The target is bacterial 2-amino-4-hydroxy-6-hydroxymethyldihydropteridine pyrophosphokinase.

Target sequence: MNTAVIGLGSNISPQKNIKAAQDILSKEFNVLAESKFTKTKPVGPIKQPDFLNGAVLISTDLNQQKLKSKLAKIEKKLGRTSLTHHFGPRTIDLDILIFNGRVVEDDFYERDFVRKSVLELLPDLKY

Starting minibinder sequence: SIEAIKEKIELIREDIALTEEQIENVEQDREEAKRIYEENGGKALPEVEEFLDEEQYEYEKSAFKEYIKLLRKMLKKYEKLLEEALQ

The two are predicted to dock like this:
Amino acid sequence: MNTAVIGLGSNISPQKNIKAAQDILSKEFNVLAESKFTKTKPVGPIKQPDFLNGAVLISTDLNQQKLKSKLAKIEKKLGRTSLTHHFGPRTIDLDILIFNGRVVEDDFYERDFVRKSVLELLPDLKY
Amino acid sequence: SIEAIKEKIELIREDIALTEEQIENVEQDREEAKRIYEENGGKALPEVEEFLDEEQYEYEKSAFKEYIKLLRKMLKKYEKLLEEALQ
């Protein structure tokens, strides 16, 4: 039995797409807790709307690689359109931030909002 | 290789179709939000309010439309490469 913190982000219909992702995650995983969701500024060369970001804590029997694959299928189900070009619009991003108490995403160290969301869910995390 | 070019063409076509669906979804969601808003006496429920934001709506449509323009340019480029490779 594994635990993971999944980061969620969207800047296209973000309330709709975050809610849809939360609903699917709740049906497919044992969701133990959710962070607050907050507005964040986009980063990168292309102007974009602000993101809505947050995280969920889950338990699962899947290993990290299988979990990543399942999250990718959920993203596609939610209409993620950037299959061929890196800078296309993003209806939903689902990222593994923590797996079995281990930081697995560099954004945890680089972005305050990611770290705050993770520590809300795992206040005793060692990093 | 010819097969790699064909695979790229199919990925681009799929992305165009998905992006066109997203434009339609944005338009349908906005029209539904307007209807709900009017039926509720001009009150914006949390799940509806997001679709009533004109600036966000125009930005999302513009983003999808600009992405389709990029994809169509890429498609023409790869279709020409395939044509040349088959000669």

All structures described here, and all gains, losses and neutral effects, are computed estimates rather than measurements.

The first mutant carries F51W in the binder's second helix, where the phenylalanine rests against target S13 and K16. The replacement is predicted to be harmful, and the starting design remains the current lead. No reliable bound arrangement emerges for the mutant, so one can only infer that the larger indole fits poorly where a phenyl ring lay.

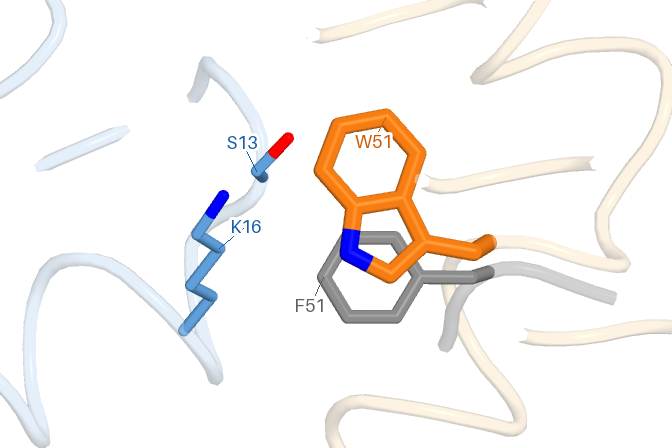
F51W beside target S13 and K16, with the old side chain in gray, the new one in orange and target residues in blue. Here and below, any dashes link polar atoms that lie close in one sampled model; the text goes by what most predictions agree on, which may be fewer bonds.

F51R exchanges the same ring, with its contacts to target S13 and K16, for a flexible, positively charged side chain. This is predicted to be harmful, and the binder's placement is again uncertain. Repulsion from target K16 may contribute, but the two mutants together suggest a site suited to a compact, nonpolar ring.

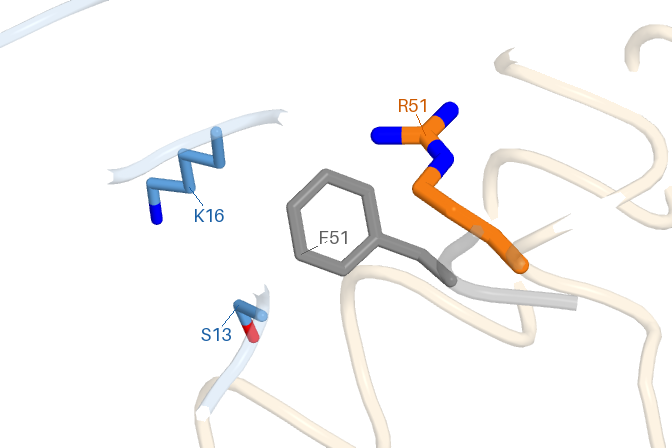
F51R with target S13 and K16.

E50Y alters the neighboring binder residue, a glutamate that touches target S13 and Q15 and hydrogen-bonds to the backbone of Q15 and K16. The predicted effect is very harmful, with no dependable model of the complex. Target Q15 and K16 lie at the start of a helix, where exposed backbone NH groups commonly welcome a carboxylate. A bulky, neutral phenol probably cannot take over that role.

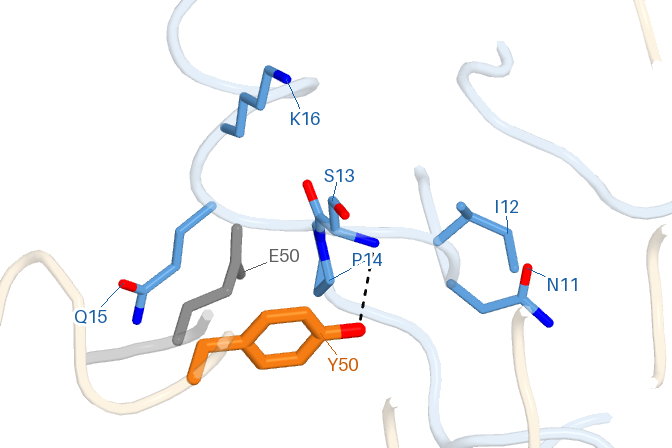
E50Y against the target stretch from N11 to K16.

I12N/E50Y pairs that replacement of the backbone-bonded glutamate with one in the first helix, where binder I12 only grazes target T84. Together they are predicted to be very harmful, and no convincing placement is found. Since E50Y alone does comparable damage, the result says little about I12N.

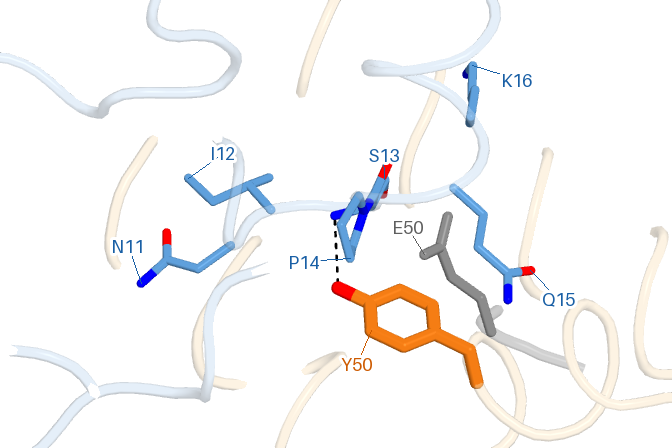
The E50Y replacement of I12N/E50Y, with target residues N11 to K16.

E50Q keeps the length of the glutamate that reaches the backbone of target Q15 and K16 but removes its charge. The change is predicted to be harmful. Glutamine still touches target Q15 and bonds to its backbone, but loses the bond to K16 and the contact with S13. An amide has one accepting oxygen where a carboxylate has two, which may explain why it engages only part of the site.

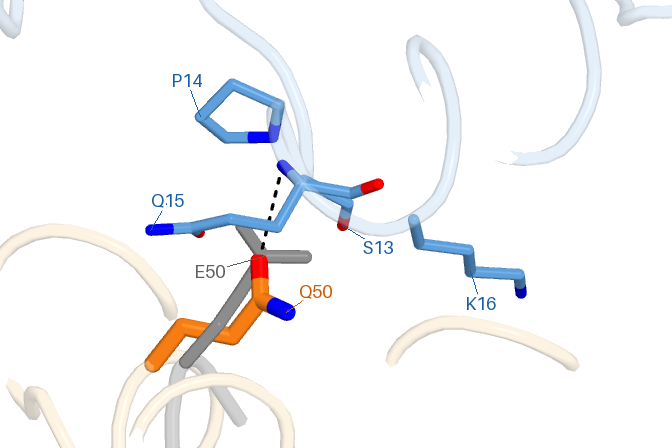
E50Q near target S13, P14, Q15 and K16.

In the binder's third helix, Y59R replaces a tyrosine that lies along target K47, Q48 and P49 and hydrogen-bonds to the backbone of K47 and Q48. This mutant is predicted to be helpful and becomes the current lead. Arginine retains only the contact with target P49, and binder E60 loses a hydrogen bond to target S13. These thinner contacts do not explain the gain.

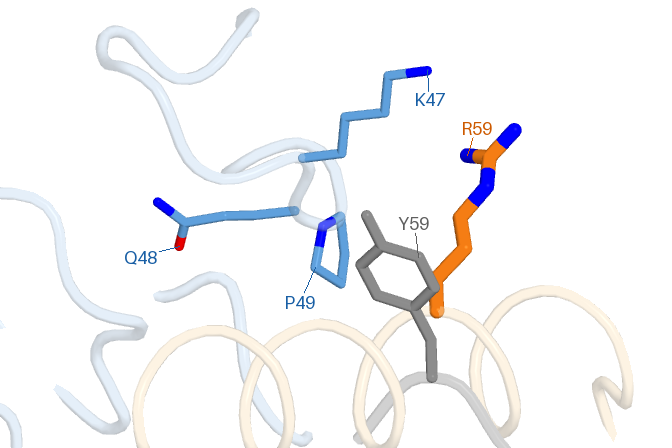
Y59R alongside target K47, Q48 and P49.

With R59 carried forward, E14F/E50Q changes two binder glutamates. E14 touches target L83, while E50 sits against target S13, P14 and Q15 and makes its backbone hydrogen bonds. The pair is predicted to be very harmful, leaving no trustworthy bound structure. E50Q was already unfavorable in the starting design. E14F may add to the cost, but it is not examined alone.

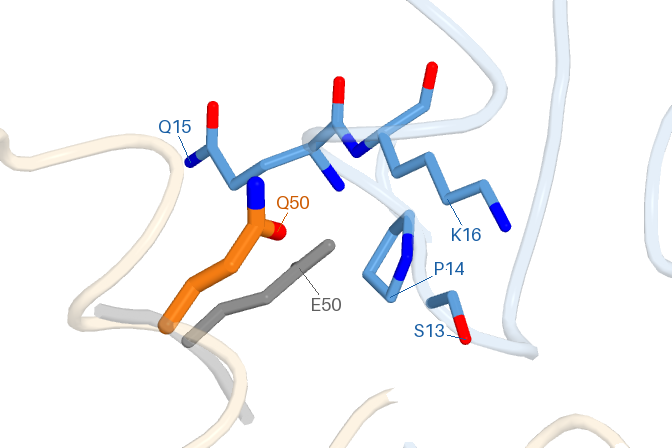
The E50Q replacement of E14F/E50Q, with the mutant overlaid on the earlier design's pose beside target S13 to K16.

Y67N removes a large ring from the third helix. In the current lead, this tyrosine contacts target I46, S82, H85, G88 and P89, and hydrogen-bonds to T84 and the backbone of H85. Its replacement is predicted to be harmful. Asparagine merely brushes target P89, and binder Q56 loses contact with target P49. The short amide seems unable to span the loops that tyrosine bridges.

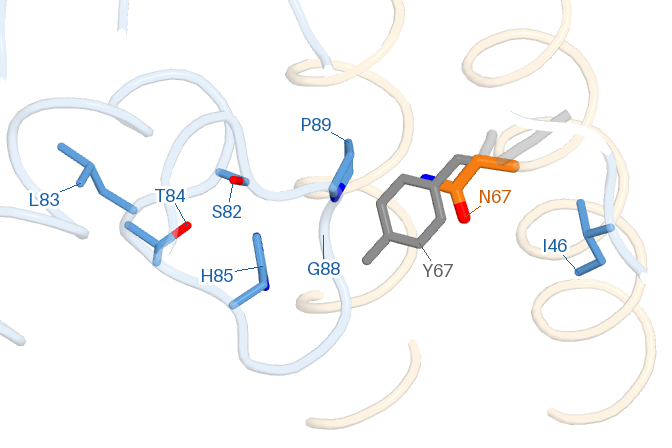
Y67N among target I46, S82 to H85, G88 and P89.

E50D preserves the charge of the glutamate bonded to the backbone of target Q15 and K16, but shortens it by one methylene. Predictions class the change as harmful. Aspartate touches target Q15 without either hydrogen bond, and binder E47 also loses its contact with Q15. Taken with the glutamine and tyrosine mutants, this suggests that the site needs both a carboxylate and the reach to deliver it.

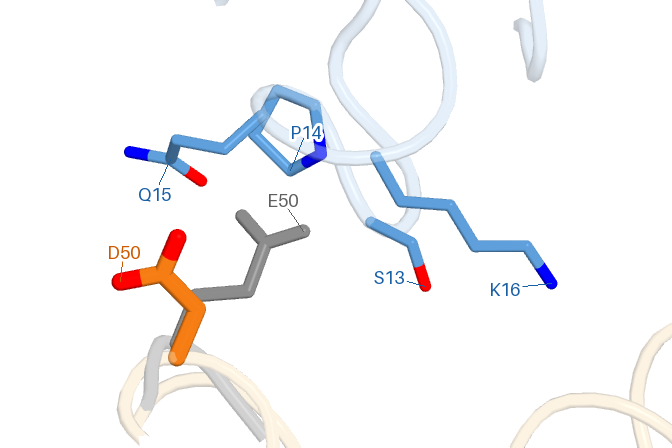
E50D next to target S13, P14, Q15 and K16.

E47D applies the same shortening to another glutamate of the second helix, one that leans on target Q15 and K16. It is predicted to be harmless, with no clear benefit, and the current lead keeps E47. Aspartate makes no persistent contact with the target, so the contacts of this glutamate appear to contribute little.

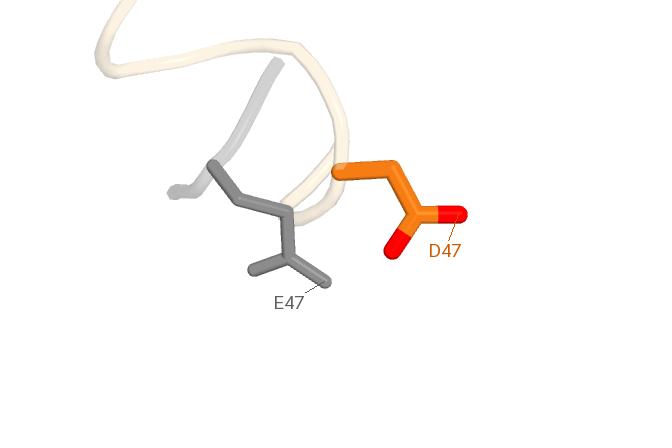
E47D, with the old binder overlaid on the new pose and no target residue near enough to be drawn.

In the first helix, L11H puts an imidazole in place of a leucine that touches target T84. The predicted effect is harmful. Histidine makes only glancing contact with that threonine, perhaps because a flat, polar ring fits this loop less well than a branched hydrocarbon.

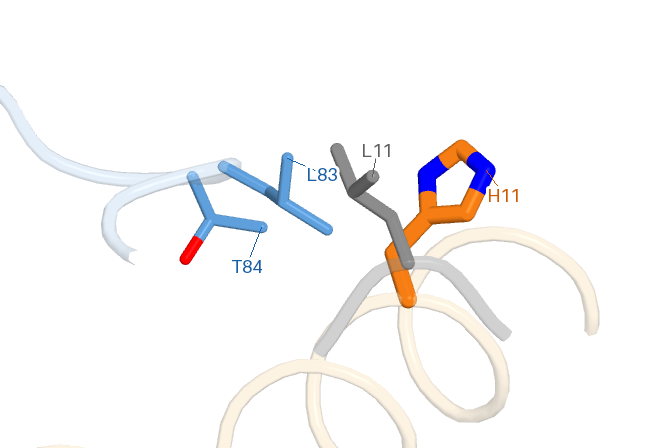
L11H beside target L83 and T84.

R59L returns to binder position 59, where arginine touches only target P49. The replacement is predicted to be very helpful, and the current lead now carries L59. Leucine lies against target K47, Q48 and P49, while binder F64 gains a contact with target T81. A compact aliphatic group plausibly matches the proline ring and the methylenes of lysine and glutamine better than tyrosine or arginine does. It also avoids placing a positive charge near target K47.

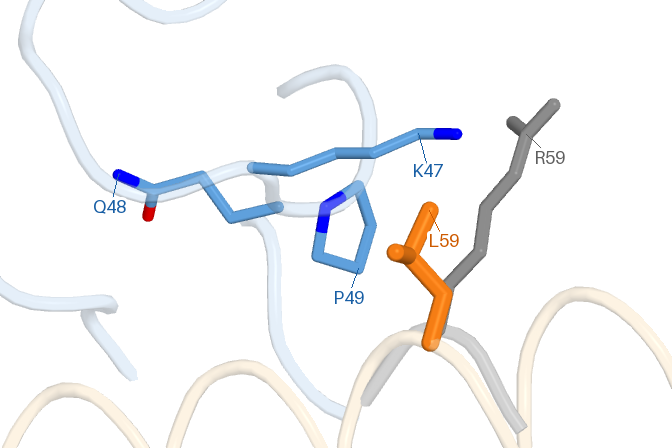
R59L with target K47, Q48 and P49.

D15N neutralizes an aspartate in the first helix. In the current lead, it nestles against target S82, L83 and T84, hydrogen-bonding to their backbone and to the T84 side chain. The mutant is predicted to be harmful. Asparagine bonds instead to the backbone of target T81 and L83, and binder L11, E14 and L18 all lose contacts with this loop. New contacts from binder A63, Y67 and L70 do not compensate. The carboxylate probably organizes the loop by gathering several hydrogen-bond donors around itself.

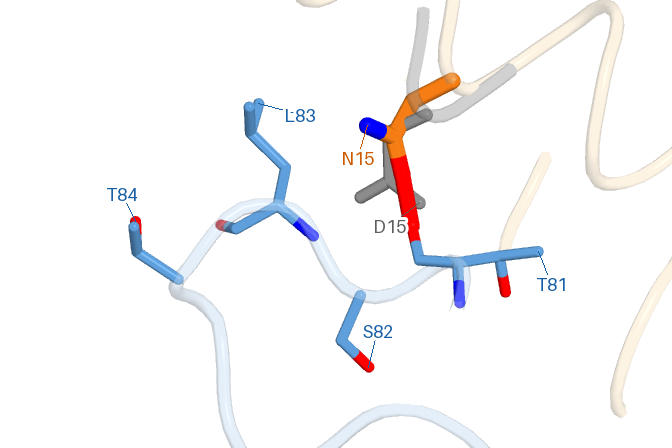
D15N at the target loop from T81 to T84.

D15A/L18V removes that loop-binding carboxylate and also shortens binder L18, which rests on target L83. The combination is predicted to be harmful. Alanine touches target T81 and L83 without hydrogen bonds, and valine touches T81. Binder L11 shifts from target L83 and T84 to S82, and binder E14 parts from L83. Loss of the aspartate's bonds is a likely cause, in keeping with D15N, although the effects of the two replacements cannot be separated.

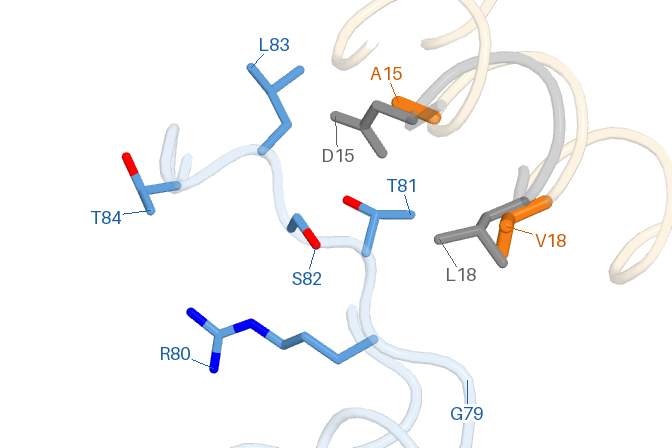
D15A/L18V with target residues G79 to T84.

F64Y/L70I makes two conservative changes in the third helix, where F64 contacts target I12, T81 and P89, and L70 contacts target H85. The pair is predicted to be helpful, and both enter the current lead. Tyrosine keeps the contacts with target I12 and P89, while isoleucine settles against target I46 and F87. Binder Q22, A63 and Y67 gain contacts with target G79, P89 and F87, respectively, though a few others lapse, including that of binder L11 with target T84. Better coverage of nonpolar surface may account for the gain, but neither replacement can be credited alone.

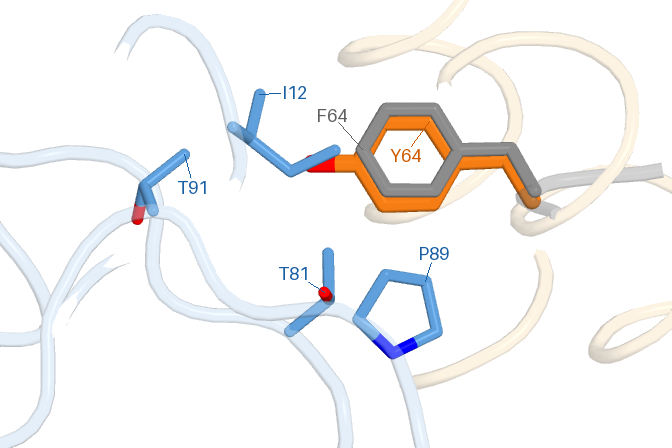
The F64Y replacement of F64Y/L70I, with target I12, T81, P89 and T91.

D15E keeps the charge but lengthens the binder side chain that hydrogen-bonds to target S82, L83 and T84. This is predicted to be harmful. Glutamate touches target T81 and L83 and bonds to T81, giving up the aspartate's backbone bonds. Binder E14, Q22 and Y67 also lose contacts. Charge alone appears insufficient, and the extra methylene probably carries the carboxylate past the point where the loop's donors converge.

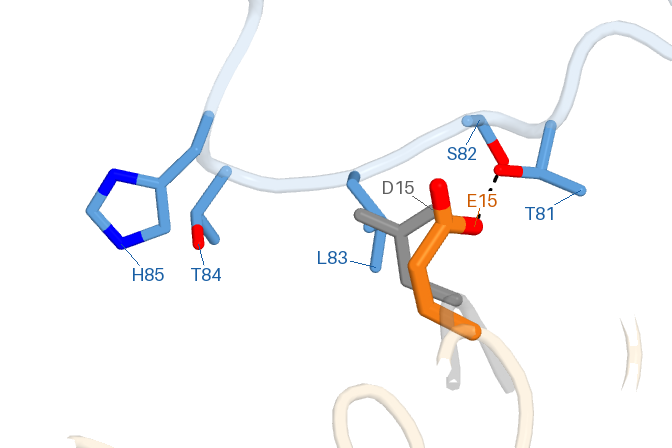
D15E beside target residues T81 to H85.

The best design overall is Y59L/F64Y/L70I. Together these replacements are predicted to be very helpful relative to the start, and the interface is modelled with confidence.

Final sequence: SIEAIKEKIELIREDIALTEEQIENVEQDREEAKRIYEENGGKALPEVEEFLDEEQYELEKSAYKEYIKILRKMLKKYEKLLEEALQ

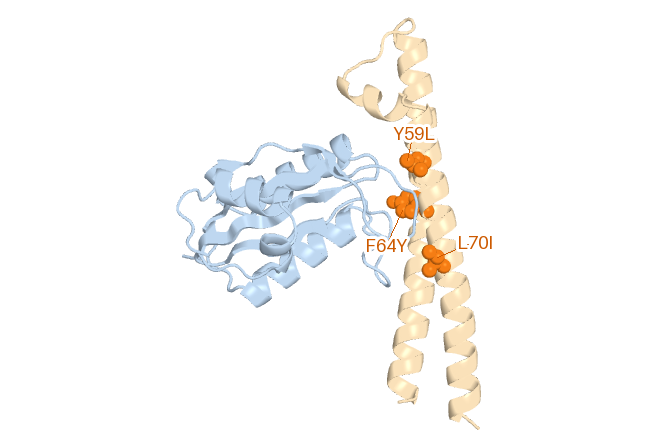
The whole final complex, with the target in pale blue, the binder in pale orange and the side chains of Y59L/F64Y/L70I as orange spheres.

Against this target, the predictions favor a binder with two precisely placed carboxylates. Position 50 calls for glutamate, long enough to reach the backbone of target Q15 and K16, whereas position 15 calls for the shorter aspartate to fit the loop from target S82 to T84. At both sites, the corresponding amide and the other acid are best avoided. Binder position 47, by contrast, tolerates shortening.

Around these anchors, the predictions favor nonpolar and aromatic side chains of the appropriate size: phenylalanine at binder position 51 against target S13 and K16, leucine at 59 along target K47 to P49, and tyrosine at 67 between target I46 and the loop bearing H85 and P89. Tyrosine at 64 and isoleucine at 70 are favored as a pair, facing target I12, P89, I46 and F87, and leucine is preferred to histidine at 11. The predictions argue against tryptophan or arginine at 51, a short amide at 67, and keeping tyrosine or arginine at 59 in place of leucine.